Biochemist: The target is a DUF732 domain-containing protein from Mycobacterium: MSCVKWLATSVILLAAALQFATPASADQTDDDFLAALKKHGIVFANRDAAIATGHRVCTGLDADQTPANLVLSLVKDTDLSAHVAGYFFGAAVNSYCPQYRPDTP

The starting binder is a nanobody, numbered sequentially along its chain: QVQLQESGGGLVQAGGSLRLSCAASGRVFGILQEGWFRQAPGKEREFVAAINVFVGRTYDADSVKGRFAISRDNAKNTVYLQMNSLKPEDTAVYYCAASFGVRSKFRGMKANYWGQGTQVTVSS

A model of the two together, with the target as the first chain:
């Protein structure tokens, strides 16, 4: 009775830990992204719109779109200036697709 | 797929008020612009008002400026059109629209999704 209970408990805890880790990671990434936008003075009225727009930067890079075209798309799709859209682009890459960060010495 | 559901249309006396609602459901994540258009009998569809969901800025057509106000409840994914000082000329079918891209201000009536429309009739 005791050994069987412990084995079953251990399996349940392992499954629960895997599930919780995935959602918590995504939420923290989003919070860090939004904090970076605020730190750079980027104003947004809707959290979900900001997060979704950040992901579209990365989706565009995955589809071989250039950084210049993606910044232009941000300007067209948001009411941000080109200057602010450039900072937004950098923040989105840093948070959601850091493999696309430019190499810096 | 996004579904847009309008409500709040009806018959109202000139000088009266109505509030239209448009609830968005389905794949609503990433909507960047929402707005209202209208089409009166025998006329082309025209822009009424829009809101940029990202920055929250609103835009009004000159014909409704000072009388209509667009707003959004972000938690409910619902956009509203408050219509005050209604005139018989405001009689039309009002359409809710949504887009994932927005810089055209609904250029050429281009939106990704449209509602079915709600009738507003203003009697003299």
């Amino acid at each position: 009775m005791s050994c069987v209970k412990w084995l079953a408990t251990s399996v349940i805890l392992l499954a629960a830990a895997l599930q919780f880790a995935t959602p918590a990671s995504a939420d923290q990434t989003d919070d860090d992204f939004l904090a970076a936008l605020k730190k750079h003075g980027i104003v947004f009225a809707n959290r979900d719109a900001a997060i979704a727009t950040g992901h579209r930067v990365c989706t565009g890079l995955d589809a071989d779109q250039t950084p210049a075209n993606l910044v232009l798309s941000l300007v067209k799709d948001t009411d941000l200036s080109a200057h602010v859209a450039g900072y937004f682009f950098g923040a989105a890459v840093n948070s959601y697709c850091p493999q696309y960060r430019p190499d810096t010495p | 797929q996004v579904q847009l559901q309008e409500s709040g249309g009806g018959l109202v006396q000139a000088g009266g008020s109505l509030r239209l609602s448009c609830a968005a459901s389905g794949r609503v994540f990433g909507i960047l612009q929402e707005g209202w258009f209208r089409q009166a009998p025998g006329k082309e569809r025209e822009f009424v008002a829009a809101i940029n969901v990202f920055v929250g800025r609103t835009y009004d057509a000159d014909s409704v400026k000072g009388r209509f106000a667009i707003s959004r409840d972000n938690a409910k994914n619902t956009v509203y059109l408050q219509m005050n000082s209604l005139k018989p000329e405001d009689t039309a079918v009002y359409y809710c629209a949504a887009s994932f891209g927005v810089r055209s201000k609904f250029r050429g009536m281009k939106a990704n999704y449209w509602g079915q429309g709600t009738q507003v009739t203003v009697s003299s």

All binding outcomes here are predicted from computed structures of the complex, and nothing is measured.

What do the binder mutations G30T and G101R do?

Structural biologist: They are predicted to weaken binding greatly. Originally, the G30 backbone hydrogen-bonds to target R56, and G101 grazes target D77. Larger side chains may not fit, but the mutant cannot be placed reliably, so that is an inference.

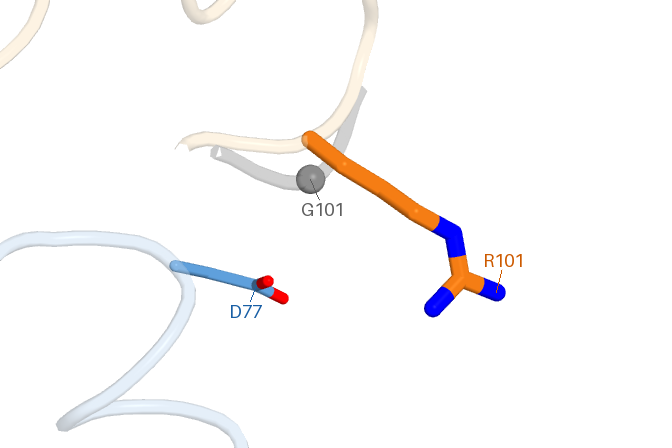
G101R is shown near target D77, with the old side chain gray, the new one orange and the target's residues blue. Here and below, any dashes link polar atoms that lie close in one sampled model; some don't hold up in repeat predictions, and the text doesn't count them.

Biochemist: What about F29I with Y59N?

Structural biologist: Predicted binding weakens. Binder F29 rests against target D48, I51 and A52, while Y59 hydrogen-bonds to target D79. Asparagine may be too short to reach, though there is no dependable model of the new contacts.

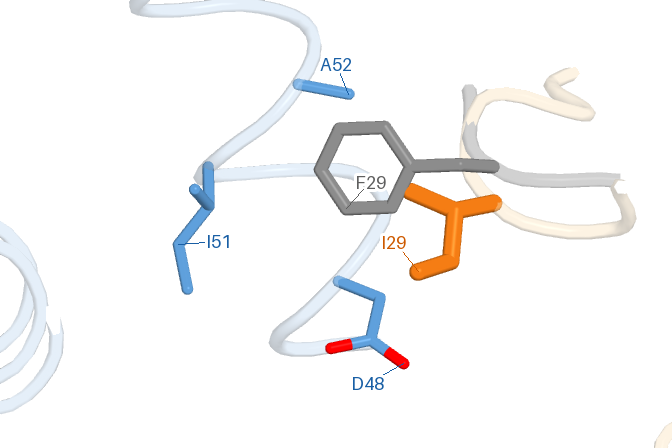
F29I is shown with target D48, I51 and A52.

Biochemist: And Y59K with F100L?

Structural biologist: This pair is also predicted to weaken binding. It removes the tyrosine that bonds to target D79 and alters a residue whose backbone bonds to target R56. Lysine could in principle pair with aspartate, but the binder's placement is too uncertain to tell.

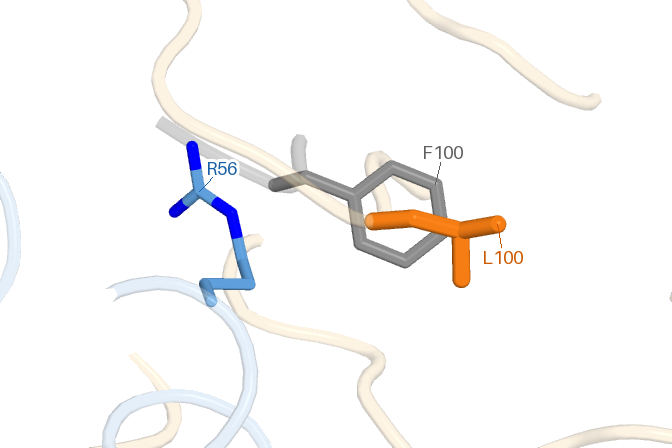
F100L appears beside target R56.

Biochemist: How do F29Y and R57Y fare?

Structural biologist: Binding is expected to be much weaker. Binder R57 forms a salt bridge with target D79, which neutral tyrosine cannot reproduce. That is a plausible cause, but no clear pose emerges, and the hydroxyl added near target D48, I51 and A52 could also contribute.

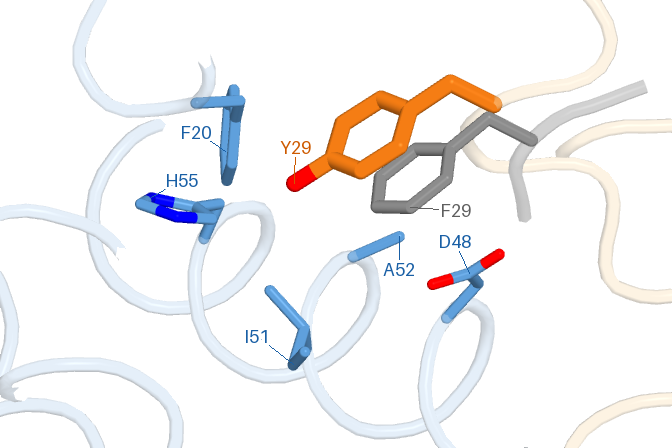
F29Y is drawn with target F20, D48, I51, A52 and H55.

Biochemist: What happens with I31L and G101V?

Structural biologist: They are predicted to strengthen binding greatly, making this design the current lead. Binder positions 31 and 101 still only brush target A49 and D77, respectively. Nearby, the binder's V102 backbone gains a hydrogen bond to target D77, while binder R103 stops leaning on target K76. Valine may steady the CDR3 loop by replacing a flexible glycine, although neither mutation is tested alone.

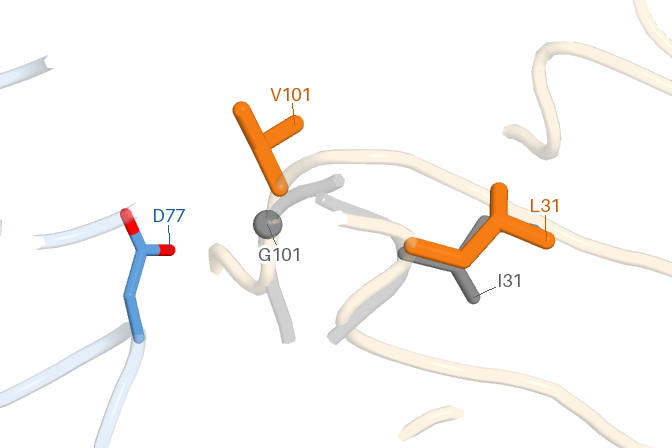
I31L and G101V are shown with target D77.

Biochemist: On that lead, what do G56N and R57K do?

Structural biologist: They sharply weaken predicted binding. In the current lead, G56 skims target A45 and R57 pairs with target D79. Lysine keeps the charge but lacks arginine's branched hydrogen-bonding group, and asparagine may crowd the CDR2 turn. Without a trustworthy pose, either could be responsible.

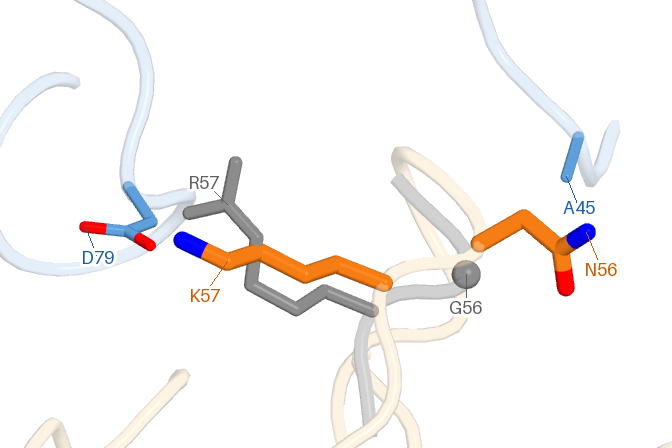
R57K and G56N appear with target A45 and D79.

Biochemist: And V53F with G56Q?

Structural biologist: Again, predicted binding is far weaker. Binder V53 sits against target N46, with G56 close to target A45. Both replacements add bulk where space may be limited, though the new arrangement is unresolved.

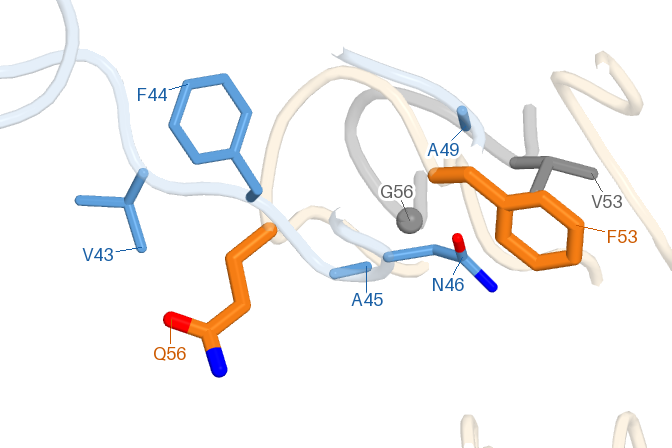
V53F and G56Q are drawn with target V43, F44, A45, N46 and A49.

Biochemist: What about L32N and V53Q?

Structural biologist: These are predicted to weaken binding substantially. Binder L32 and V53 lie against target D77 and N46, respectively. Amides might seem suited to such polar partners, but they need well-aligned hydrogen bonds to repay the loss of surrounding water. The model offers no reliable pose to check this.

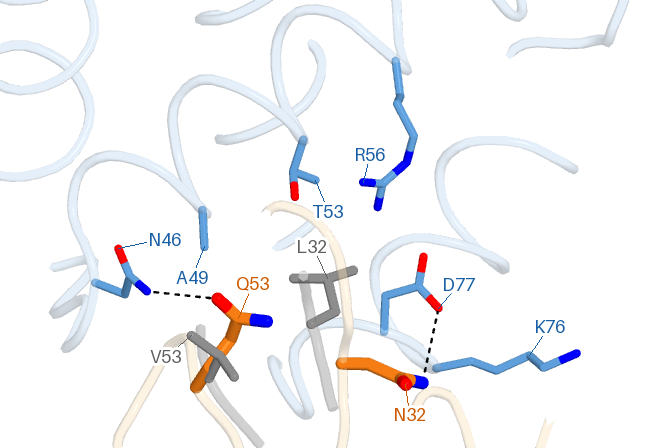
V53Q and L32N are shown with target N46, A49, T53, R56, K76 and D77.

Biochemist: How does the design with F54L, V55T and V101P fare?

Structural biologist: It is predicted to bind more weakly than the current lead. Like phenylalanine, L54 nestles among target F44, A49, A50, T78 and L80 and bonds to the A45 backbone, but it misses target F88. Binder positions 55 and 101 remain marginal contacts. Binder N52 moves its hydrogen bond from the target's D77 backbone to that of T78, and binder V102 loses its backbone bond to D77. Proline may restrict the loop unfavorably.

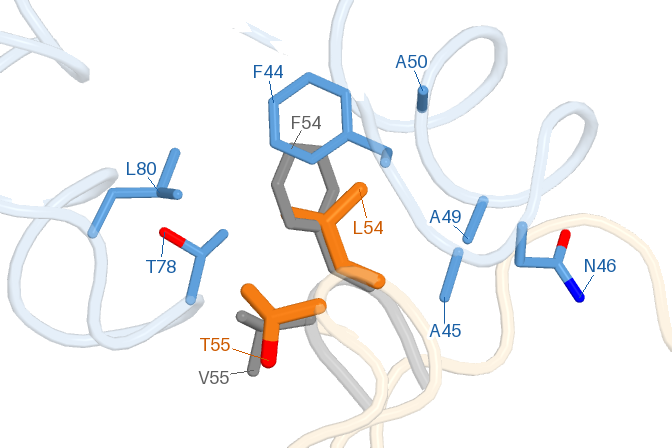
F54L and V55T appear with target F44, A45, N46, A49, A50, T78 and L80.

Biochemist: What do N52H, F100G and V101M do?

Structural biologist: Modelled binding weakens greatly. H52 loses asparagine's bond to the target's D77 backbone, and M101 has no lasting contact, although the G100 backbone bonds to target R56. The whole binder shifts, taking its F29 away from target D48, I51 and A52.

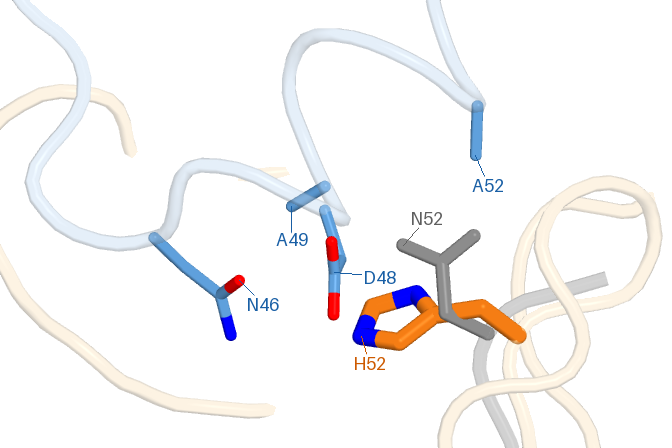
N52H is shown with target N46, D48, A49 and A52, with the old binder laid onto the new pose.

Biochemist: What about just F54L and V55T?

Structural biologist: That pair is predicted to strengthen binding and joins the current lead. L54 again keeps phenylalanine's contacts except target F88, and T55 lightly touches target A45 and L80. Binder N52 switches to the target's T78 backbone. At target D77, binder L32 loses contact, V101 settles in, and V102 now bonds backbone to backbone. The earlier triple mutant differs only by V101P, so its setback traces to the proline.

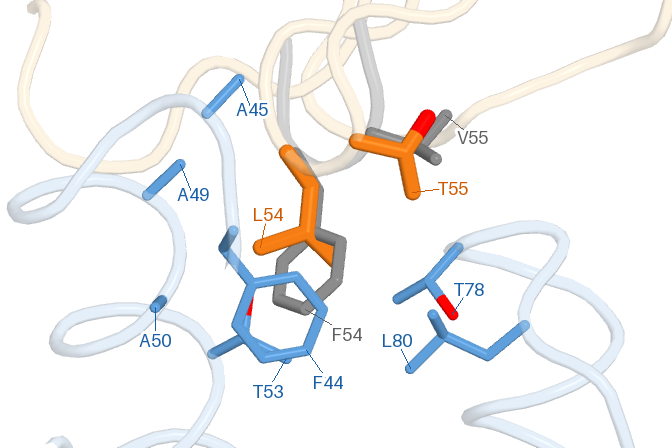
F54L and V55T are drawn with target F44, A45, A49, A50, T53, T78 and L80.

Biochemist: What happens with V101T and V102A?

Structural biologist: Weaker binding is predicted. T101 still lies against target D77, while A102 keeps the backbone bond to D77 and the contact with target T78. These unchanged contacts do not explain the decline.

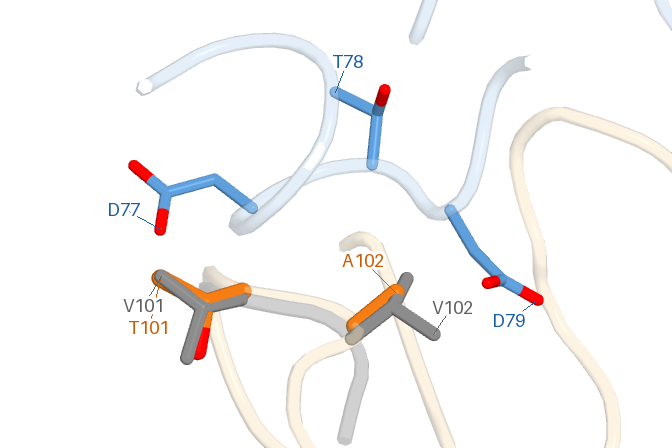
V102A and V101T appear with target D77, T78 and D79.

Biochemist: And G30D, G56L and F100T?

Structural biologist: Together they are predicted to weaken binding severely. D30 loses glycine's backbone bond to target R56 and forms no salt bridge in return, whereas T100 keeps its backbone bond there. Binder L56 presses against target A45, and L54 loses its backbone bond to that residue, suggesting that the added bulk displaces the loop. Binder F29 also leaves target I51, and V53 trades packing against target N46 for a backbone hydrogen bond.

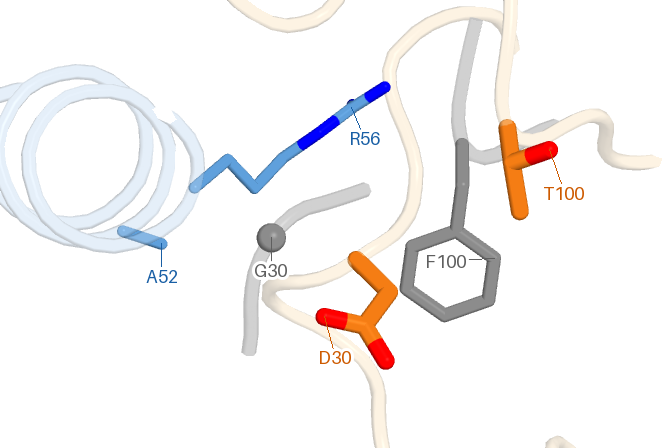
G30D and F100T are shown with target A52 and R56.

Biochemist: How about F29S with N112D?

Structural biologist: Predicted binding is essentially unchanged, so the current lead stays. Where F29 rests against target D48, I51 and A52, serine only skims D48, A49 and A52. Binder position 112 has no stable contact either way. The aromatic ring seems dispensable, unless the mutations offset each other.

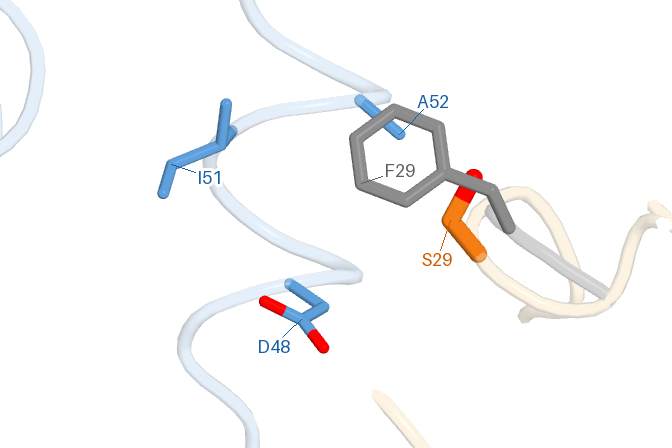
F29S is drawn with target D48, I51 and A52.

Biochemist: What do N52L and Y59R do?

Structural biologist: They are expected to weaken binding markedly. Leucine cannot make asparagine's hydrogen bond to the target's T78 backbone and instead lies against the charged D79. Binder R59 loses tyrosine's bond to D79 and finds no steady partner, despite its complementary charge. Added contact between binder V102 and target D77 apparently does not compensate.

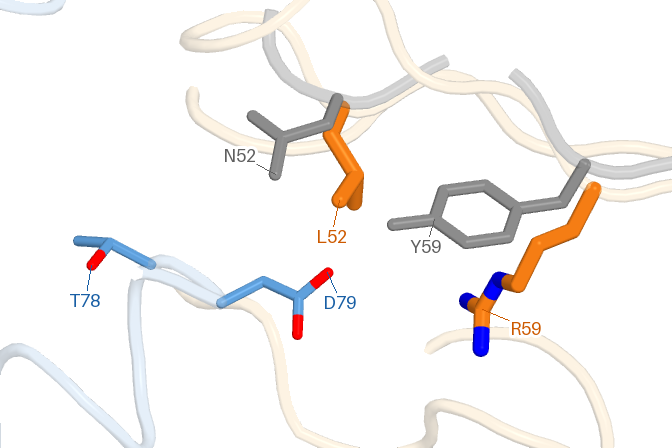
N52L and Y59R appear with target T78 and D79.

Biochemist: And L54E, T55P and V102R?

Structural biologist: A large weakening of binding is predicted. Glutamate would put a charge in the mostly nonpolar pocket around target F44 and L80, proline could distort the adjoining turn, and arginine could crowd target T78. These remain inferences, since the binder has no convincing placement.

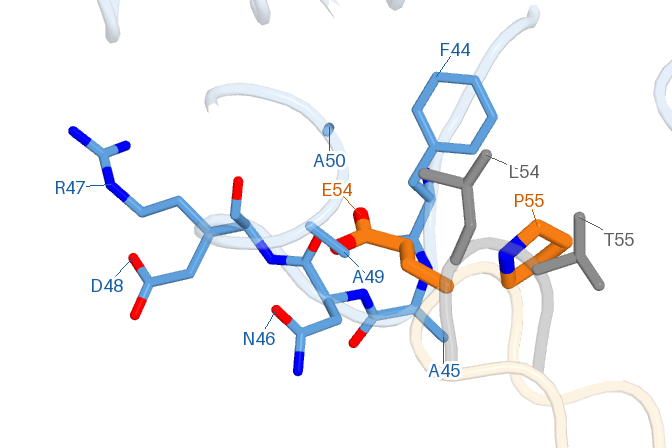
L54E and T55P are laid onto the earlier design's pose, with target F44, A45, N46, R47, D48, A49 and A50.

Biochemist: What happens with F29S, V102A and A111V?

Structural biologist: They are predicted to strengthen binding, and all are kept. A102 retains its contact with target T78 and bonds backbone to backbone with target D79 as well as D77. Binder R107 gains a hydrogen bond to the target's K76 backbone. S29 gives up the ring's packing for glancing contacts, and position 111 still has no steady partner. Alanine may let CDR3 approach more closely, but it also appears in the weaker design with V101T, so any benefit may depend on context.

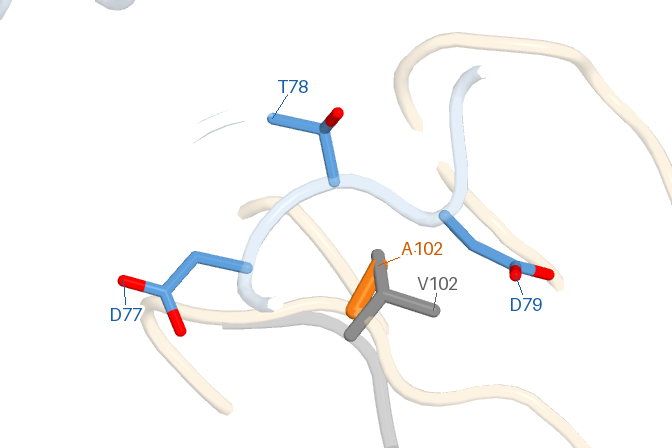
V102A is shown with target D77, T78 and D79.

Biochemist: Which design is best overall?

Structural biologist: That one, carrying F29S, I31L, F54L, V55T, G101V, V102A and A111V. It has a confidently modelled interface and is predicted to bind far more strongly than the starting nanobody.

Its sequence is: QVQLQESGGGLVQAGGSLRLSCAASGRVSGLLQEGWFRQAPGKEREFVAAINVLTGRTYDADSVKGRFAISRDNAKNTVYLQMNSLKPEDTAVYYCAASFVARSKFRGMKVNYWGQGTQVTVSS

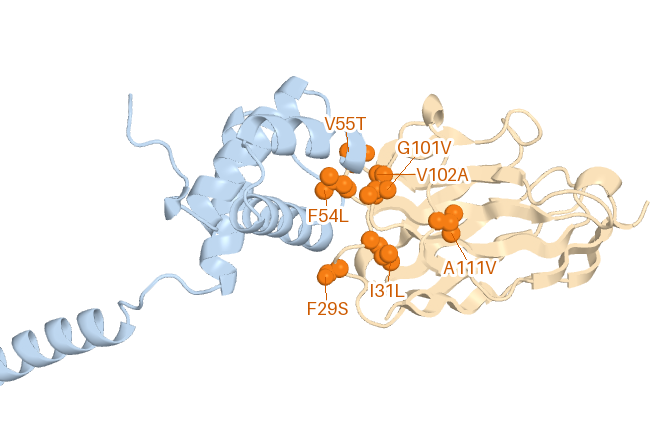
The whole final complex shows the target in pale blue and the binder in pale orange, with side chains that differ from the start as orange spheres.

Biochemist: So what does this target want from a binder?

Structural biologist: The predictions favor a hydrophobic anchor supported by hydrogen bonds to the target's backbone. Binder position 54 supplies the anchor among target F44, A49, A50, T78 and L80, with leucine favored when paired with T55. Beside it, binder V53 and framework N74 hold target N46, and N74 also bonds to the target's A45 backbone.

Along target K76 to D79, the favored binder has asparagine at 52 bonding to the T78 backbone, arginine at 57 pairing with D79, and arginine at 107 reaching K76. Compact nonpolar residues suit binder 101 and 102, whose backbone runs alongside this stretch, while the F100 backbone engages target R56. An aromatic residue at binder 29 appears optional.

The clearest thing to avoid is proline at binder 101. The predictions also disfavor designs that enlarge binder G30, V53 or G56, put long side chains at 101, add charge at 54, or replace N52, R57 or Y59, although each of those mutations is seen only in combination with others.